Scientist: The target is cyanophycinase from the Microgenomates group, possibly just one domain: MNADIIIGESSGAMIVGEFRPTYQNNKTIVTKGLGILKDTIIEAHYTQRDNHQALRDEMKMSGVEYGIGIDNNTGIIIDTKTYPKKYDVVGSGLVELIKKS

The starting nanobody is: QVQLQESGGGLVQPGGSLRLSCAASGLIFIIGTTGWFRQAPGKEREFVAMIRWRGGGTDYADSVKGRFTISRDNGKNTVYLQMDSLKPEDTAVYYCAATRVRLRGVYPDGLFFSWGQGTQVTVSS

Structure prediction before any mutation:
Amino acid sequence: MNADIIIGESSGAMIVGEFRPTYQNNKTIVTKGLGILKDTIIEAHYTQRDNHQALRDEMKMSGVEYGIGIDNNTGIIIDTKTYPKKYDVVGSGLVELIKKS
Amino acid sequence: QVQLQESGGGLVQPGGSLRLSCAASGLIFIIGTTGWFRQAPGKEREFVAMIRWRGGGTDYADSVKGRFTISRDNGKNTVYLQMDSLKPEDTAVYYCAATRVRLRGVYPDGLFFSWGQGTQVTVSS
């Protein structure tokens, strides 16, 4: 895929990664996403719902190399050929990029 | 729109110390991470140190760990790099850079949107 991707705050943004968080039976599990961003899981509402630990848990569950936390009203613009080395942030909030330790 | 200006470079003998400053102006509230990178002649630019603005925390390249200390003065919007026990291999142009992204464990220079003009550090006997 050669297109730039704008990733928003909703569950639609979370599906762009290789895995996504999914709520099932009152708990979060990881399921397969679209795989547009390989080796990545994305968590939305990052600051607003205090999803910091959730993202780390989801990274462990899925085994991905990268986690991205995205605040409300915030997106990223990515050329998939250069990810994660380069992307832009748009909107009013924060983005956190975490490499697996 | 963030503007960065480095200062504090110079010539120093091996074993000596220098303190670099990076003054930020403009829309500083969007800064997630400030970092120092360096580039020696004929070499690729390399990560040196970083400090996260919100939530705190620092990280360093292995080659400088224990000798360099990054710190931040919130009141002046200034980041410092204290460089102790300098070696000839630390000779380089040092650049301050800022990104909107809070970075943990990976510091690609392509995510840094604002860069200073650089300050020369020369370590020579």
């Amino acid at each position: 895929m050669n297109a730039d991707i704008i990733i928003g705050e909703s569950s639609g943004a979370m599906i762009v990664g290789e895995f996504r968080p999914t709520y099932q039976n009152n708990k979060t599990i990881v399921t397969k996403g679209l795989g547009i961003l390989k080796d990545t899981i994305i968590e939305a509402h990052y600051t607003q719902r205090d999803n910091h630990q959730a993202l780390r848990d989801e990274m462990k569950m899925s085994g991905v190399e990268y986690g991205i936390g995205i605040d409300n009203n915030t997106g990223i613009i990515i050329d998939t050929k250069t990810y994660p080395k380069k992307y832009d942030v748009v909107g009013s909030g924060l983005v956190e990029l975490i490499k697996k330790s | 729109q963030v503007q960065l200006q480095e200062s504090g470079g110079g010539l120093v003998q091996p074993g000596g110390s220098l303190r670099l400053s990076c003054a930020a102006s403009g829309l500083i509230f969007i800064i997630g991470t400030t970092g120092w990178f360096r580039q020696a002649p004929g070499k690729e630019r390399e990560f040196v140190a970083m400090i996260r603005w919100r939530g705190g925390g620092t990280d360093y390249a292995d080659s400088v760990k224990g000798r360099f200390t990054i710190s931040r003065d919130n009141g002046k919007n200034t980041v410092y790099l204290q460089m102790d026990s300098l070696k000839p291999e630390d000779t380089a142009v040092y650049y301050c850079a800022a990104t909107r992204v809070r970075l943990r464990g990976v510091y690609p220079d392509g995510l840094f949107f604002s860069w200073g003009q650089g300050t020369q550090v020369t370590v020579s006997s």

How does it sit?

Colleague: Mainly through its CDR3 loop. Numbering each chain sequentially, binder Arg102 and Arg104 pair backbone to backbone with the target strand from Val95 to Lys99, and both form salt bridges with target Glu96. Binder Leu111 lies against target Lys85, Lys86 and Tyr87. Every structure and effect here comes from comparing computed models, not from measurement.

Scientist: What happens with lysine in place of Arg102 and proline in place of Leu111?

Colleague: The modelled interface deteriorates sharply, leaving no reliable pose. Proline lacks a backbone NH and could disturb Leu111's hydrogen bond with target Lys85, while lysine might reach Glu96 less well. Either could be responsible.

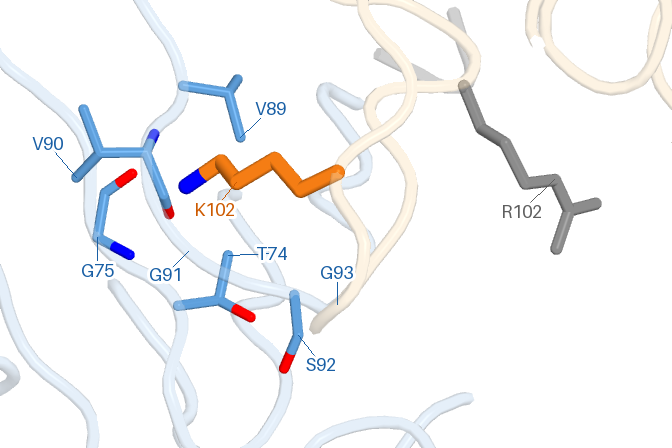
Lysine (orange) in place of Arg102 (gray), overlaid on the parent's pose, with target Val89, Gly91 and Gly93 (blue). Throughout, dashed lines are the polar contacts of just the one model drawn; some don't hold up in repeat predictions, and the text doesn't count them.

Scientist: And threonine in place of Val106, with tyrosine in place of Gly110?

Colleague: This mutant is predicted to bind far worse, and its placement is uncertain. Threonine adds polarity where valine touches target Leu97 and Lys99, and tyrosine may crowd a spot where glycine only grazes Lys85 and Lys86.

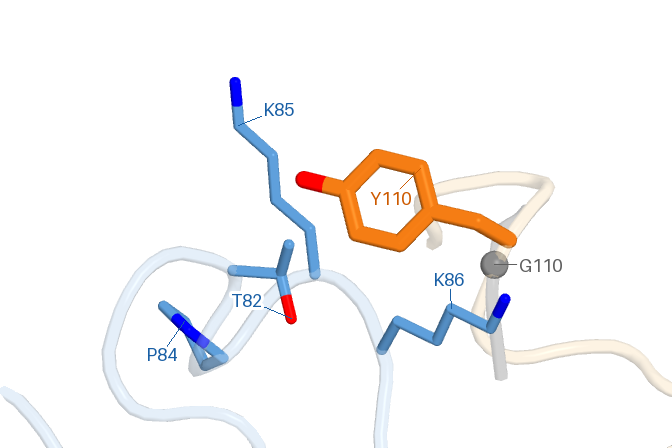
Tyrosine in place of Gly110, overlaid on the parent's pose, near target Lys85 and Lys86.

Scientist: Serine in place of Val101, and phenylalanine in place of Gly110?

Colleague: Predicted binding weakens greatly, with no dependable pose. Valine nestles against target Tyr87, Val95, Glu96 and Leu97, a largely hydrophobic patch that serine probably fills poorly. The ring at 110 may also contribute.

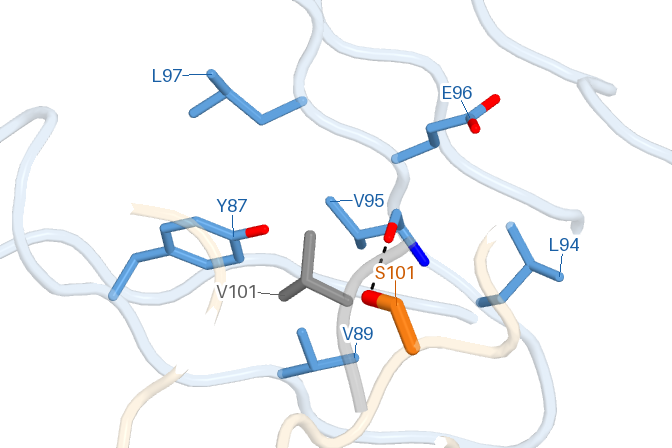
Serine in place of Val101, with target Tyr87, Val95 and Leu97.

Scientist: What about glutamine in place of Val101 and tyrosine in place of Leu111?

Colleague: The modelled interface deteriorates badly, and the binder finds no clear position. Both original side chains touch target Tyr87, so larger, more polar replacements may spoil a shared hydrophobic contact.

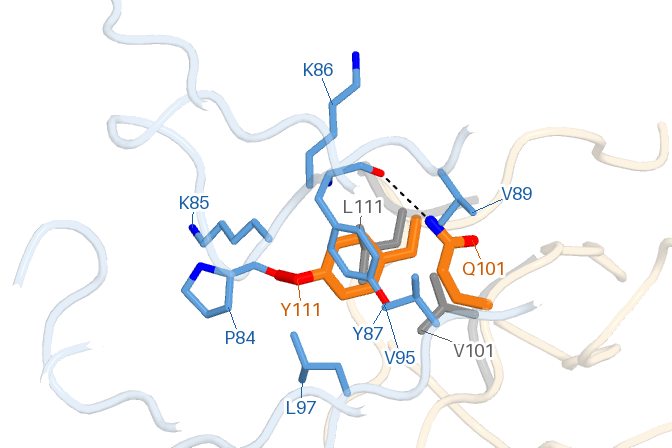
Glutamine in place of Val101 and tyrosine in place of Leu111, around target Tyr87.

Scientist: Arginine in place of Leu111, alone?

Colleague: That is predicted to weaken binding severely, without a trustworthy pose. Leucine can rest against the ring of target Tyr87 and the hydrocarbon stems of Lys85 and Lys86. Arginine presumably fits less well and brings positive charge near those lysines.

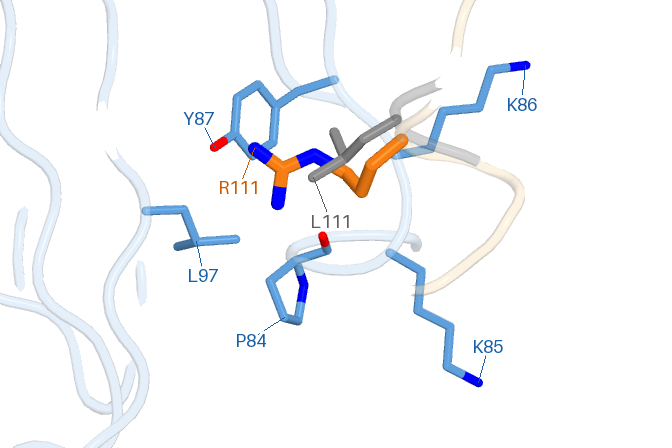
Arginine in place of Leu111, overlaid on the parent's pose, beside target Lys85, Lys86 and Tyr87.

Scientist: Phenylalanine in place of Pro108, with glutamate in place of Asp109?

Colleague: The modelled interface improves, and this becomes the parent sequence. Proline touches only target Lys85, whereas phenylalanine also covers Pro84. That added nonpolar contact is a plausible cause, since neither acid at 109 holds a contact, but the edits aren't separated.

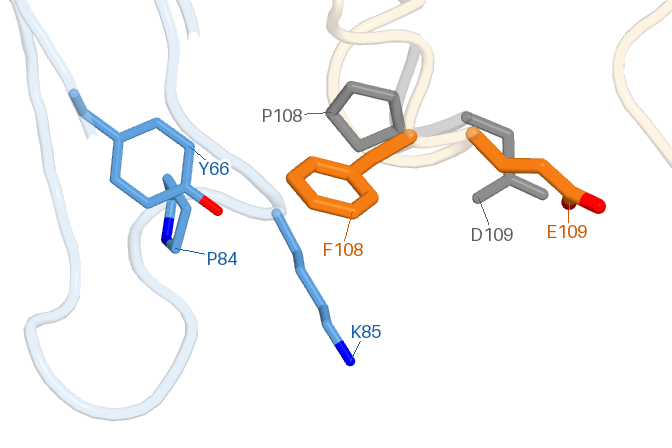
Phenylalanine in place of Pro108 and glutamate in place of Asp109, near target Pro84 and Lys85.

Scientist: Asparagine in place of Gly110, plus arginine in place of Leu111?

Colleague: This mutant is predicted to bind much worse, with its pose unresolved. Arginine alone has a similar effect beside the target's lysines, so we learn little about asparagine.

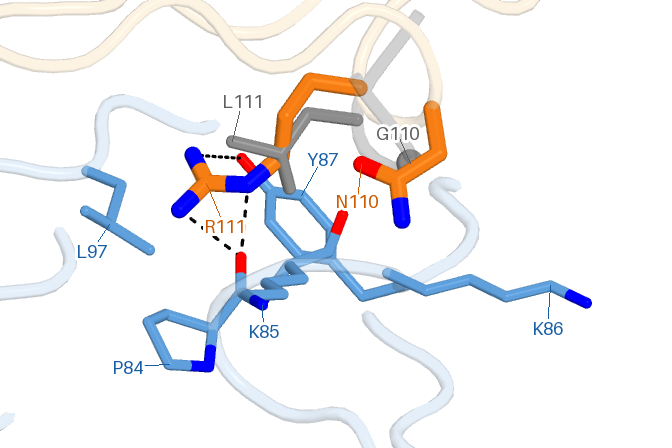
Asparagine in place of Gly110 and arginine in place of Leu111, near target Lys85 and Lys86.

Scientist: How about serine in place of the binder's Thr99?

Colleague: It is predicted to strengthen binding, and joins the parent sequence. The contacts don't explain why: neither residue steadily touches the target, and binder Leu111 even loses its backbone hydrogen bond with Lys85.

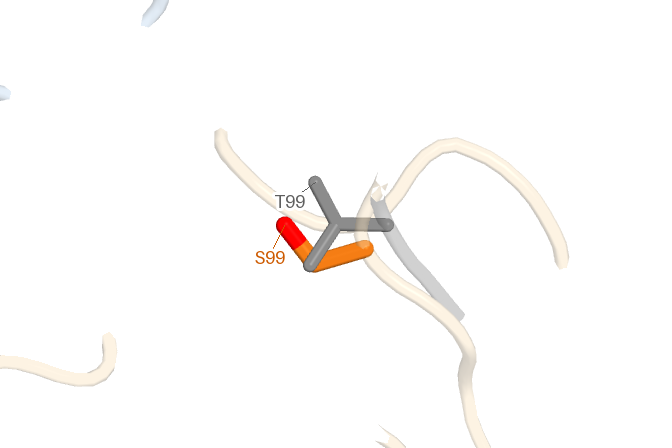
Serine in place of binder Thr99, with no target residue close enough to draw.

Scientist: Arginine in place of Gly105, and alanine in place of Phe113?

Colleague: The mutant is predicted to bind better, so both edits carry forward. Glycine only brushes target Lys99, while arginine hydrogen-bonds to its backbone and rests against target Ser101. That may extend the grip along the strand, although binder Val101 loses touch with Leu97. Position 113 has no lasting contact either way, but could still contribute.

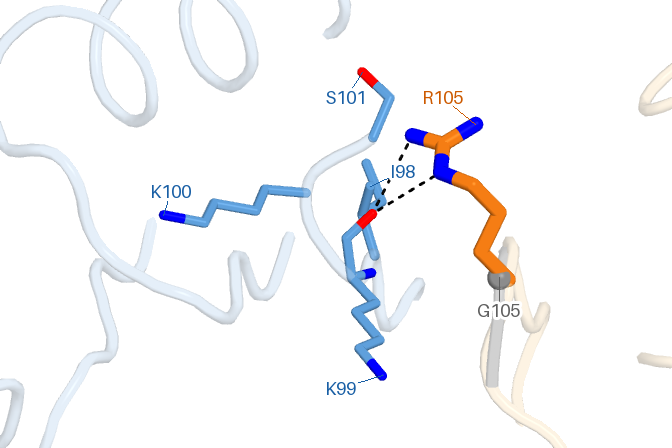
Arginine in place of Gly105, with target Lys99 and Ser101.

Scientist: Lysine in place of Arg102, together with asparagine in place of Gly110?

Colleague: The modelled interface deteriorates. Lysine keeps the backbone pairing but loses the salt bridge to target Glu96, suggesting that positive charge alone is insufficient. Asparagine meets target Lys86, while binder Leu111 gains contact with Leu97 and Val106 loses Lys99, so the cause isn't isolated.

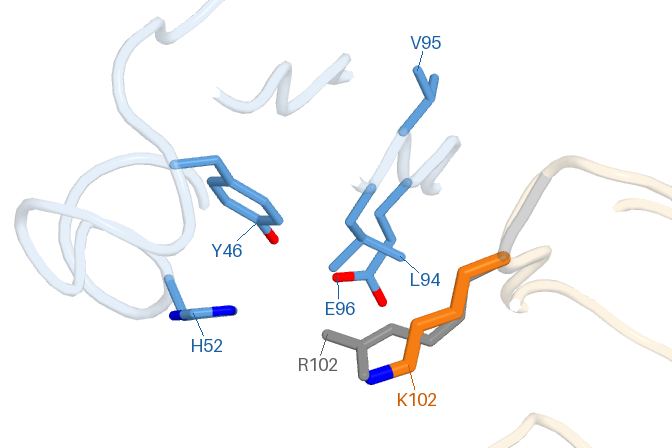
Lysine in place of Arg102, with target Leu94, Val95 and Glu96.

Scientist: Lysine in place of Arg104, and glutamate in place of Arg105?

Colleague: Together they are predicted to weaken binding. Lysine stays near the like-charged target Arg56 but forms no salt bridge with Glu96. Glutamate gives up the hydrogen bond to target Lys99 and the contact with Ser101. Both losses could matter.

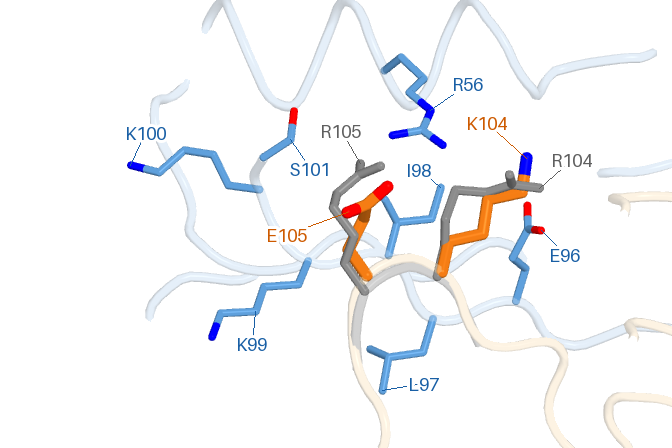
Lysine in place of Arg104 and glutamate in place of Arg105, near target Arg56, Glu96 and Lys99.

Scientist: Asparagine in place of Phe29, with glycine in place of Arg105?

Colleague: Predicted binding is worse. Position 29, in CDR1, has no stable contact before or after, while glycine again only skims target Lys99. That supports a role for Arg105's side chain without proving it.

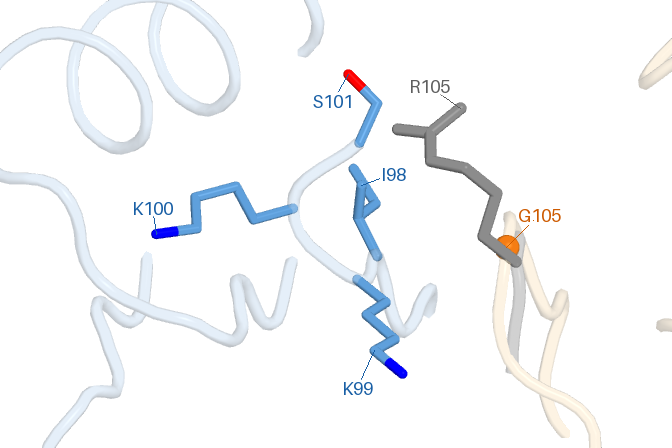
Glycine in place of Arg105, with target Lys99 and Ser101.

Scientist: Alanine in place of Arg104, and aspartate in place of Leu111?

Colleague: The modelled interface deteriorates drastically, and no convincing pose emerges. Alanine cannot form the salt bridge to target Glu96 and offers Ile98 little surface. Aspartate might seem suited to the target's lysines, but sacrifices leucine's hydrophobic packing.

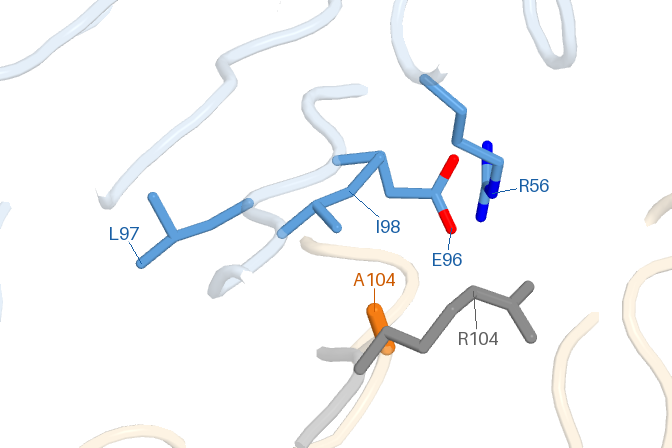
Alanine in place of Arg104, with target Glu96 and Ile98.

Scientist: Tyrosine in place of Arg102, and histidine in place of Arg104?

Colleague: This mutant is predicted to bind worse. The backbone pairing survives, and histidine hydrogen-bonds to target Glu96 without the charge conflict near Arg56. Both salt bridges disappear, however, which probably outweighs that relief.

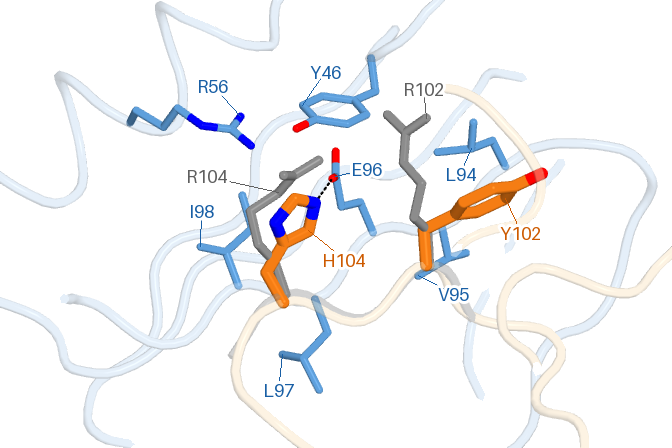
Tyrosine in place of Arg102 and histidine in place of Arg104, around target Glu96 and Arg56.

Scientist: Isoleucine in place of Arg105, with tyrosine in place of Leu111?

Colleague: The pair is predicted to weaken binding greatly, leaving the pose in doubt. Isoleucine's side chain cannot hydrogen-bond to target Lys99, and tyrosine may be too bulky beside Tyr87.

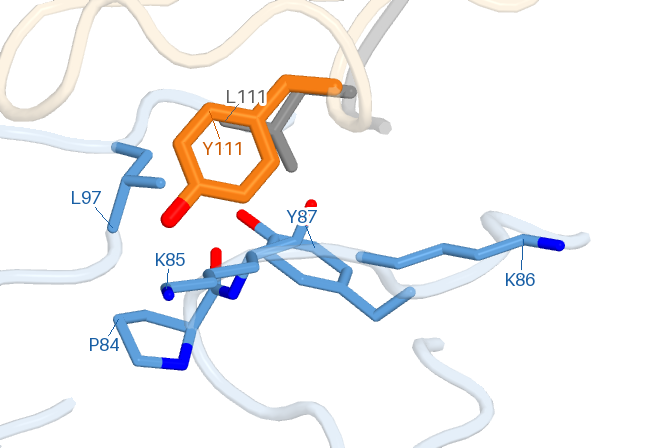
Tyrosine in place of Leu111, overlaid on the parent's pose, with target Lys85, Lys86 and Tyr87.

Scientist: Phenylalanine in place of the binder's Arg100?

Colleague: The modelled interface deteriorates steeply, with no credible placement. Arginine lies against target Val89 and hydrogen-bonds to the backbone of Gly91 and Gly93. Phenylalanine's ring cannot donate those bonds, so this loop appears to need a polar partner.

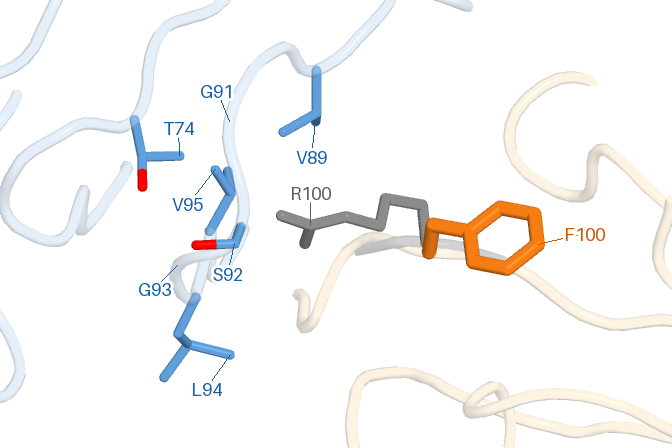
Phenylalanine in place of binder Arg100, overlaid on the parent's pose, with target Val89, Gly91 and Gly93.

Scientist: And aspartate in place of Gly110?

Colleague: It is predicted to bind far worse. Aspartate touches target Lys86, which glycine scarcely reaches, but forms no salt bridge. The contacts don't account for so large a drop; perhaps the binder's loop needs glycine's flexibility.

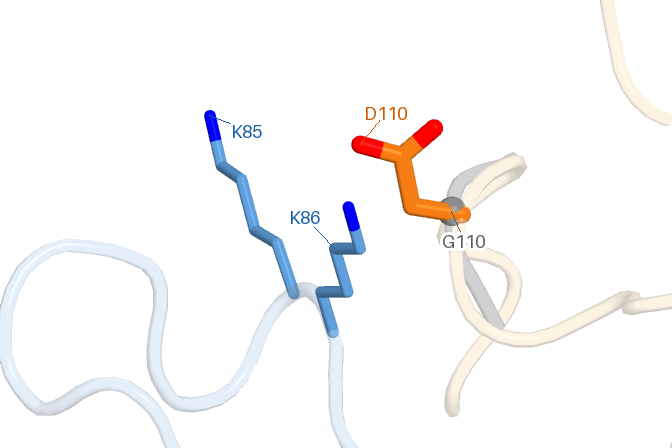
Aspartate in place of Gly110, with target Lys85 and Lys86.

Scientist: Which design is best overall?

Colleague: The one carrying Ser99, Arg105, Phe108, Glu109 and Ala113: QVQLQESGGGLVQPGGSLRLSCAASGLIFIIGTTGWFRQAPGKEREFVAMIRWRGGGTDYADSVKGRFTISRDNGKNTVYLQMDSLKPEDTAVYYCAASRVRLRRVYFEGLFASWGQGTQVTVSS

It is predicted to bind far better than the start, though its modelled interface is only moderately certain.

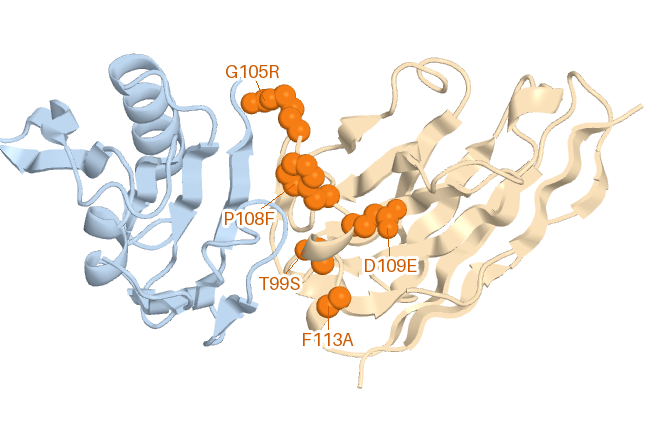
The final complex, with target pale blue, binder pale orange and changed side chains as orange spheres.

Scientist: So what does this target want?

Colleague: The predictions favor a CDR3 that pairs with the target's Val95 to Lys99 strand, with arginines at binder positions 102 and 104 bridging to Glu96. On either side, binder Arg100 and Arg105 supply hydrogen bonds to the target's backbone. Hydrophobic packing comes from binder Val101 and Leu111 around target Tyr87, Leu103 and Val106 against Leu97, and Phe108 over Pro84, though several of these preferences rest on paired edits and Leu103 is never varied. The models argue against replacing those arginines, even with lysine at 102 or 104, against polar or bulky substitutes at 101 and 111, and against adding a side chain at Gly110.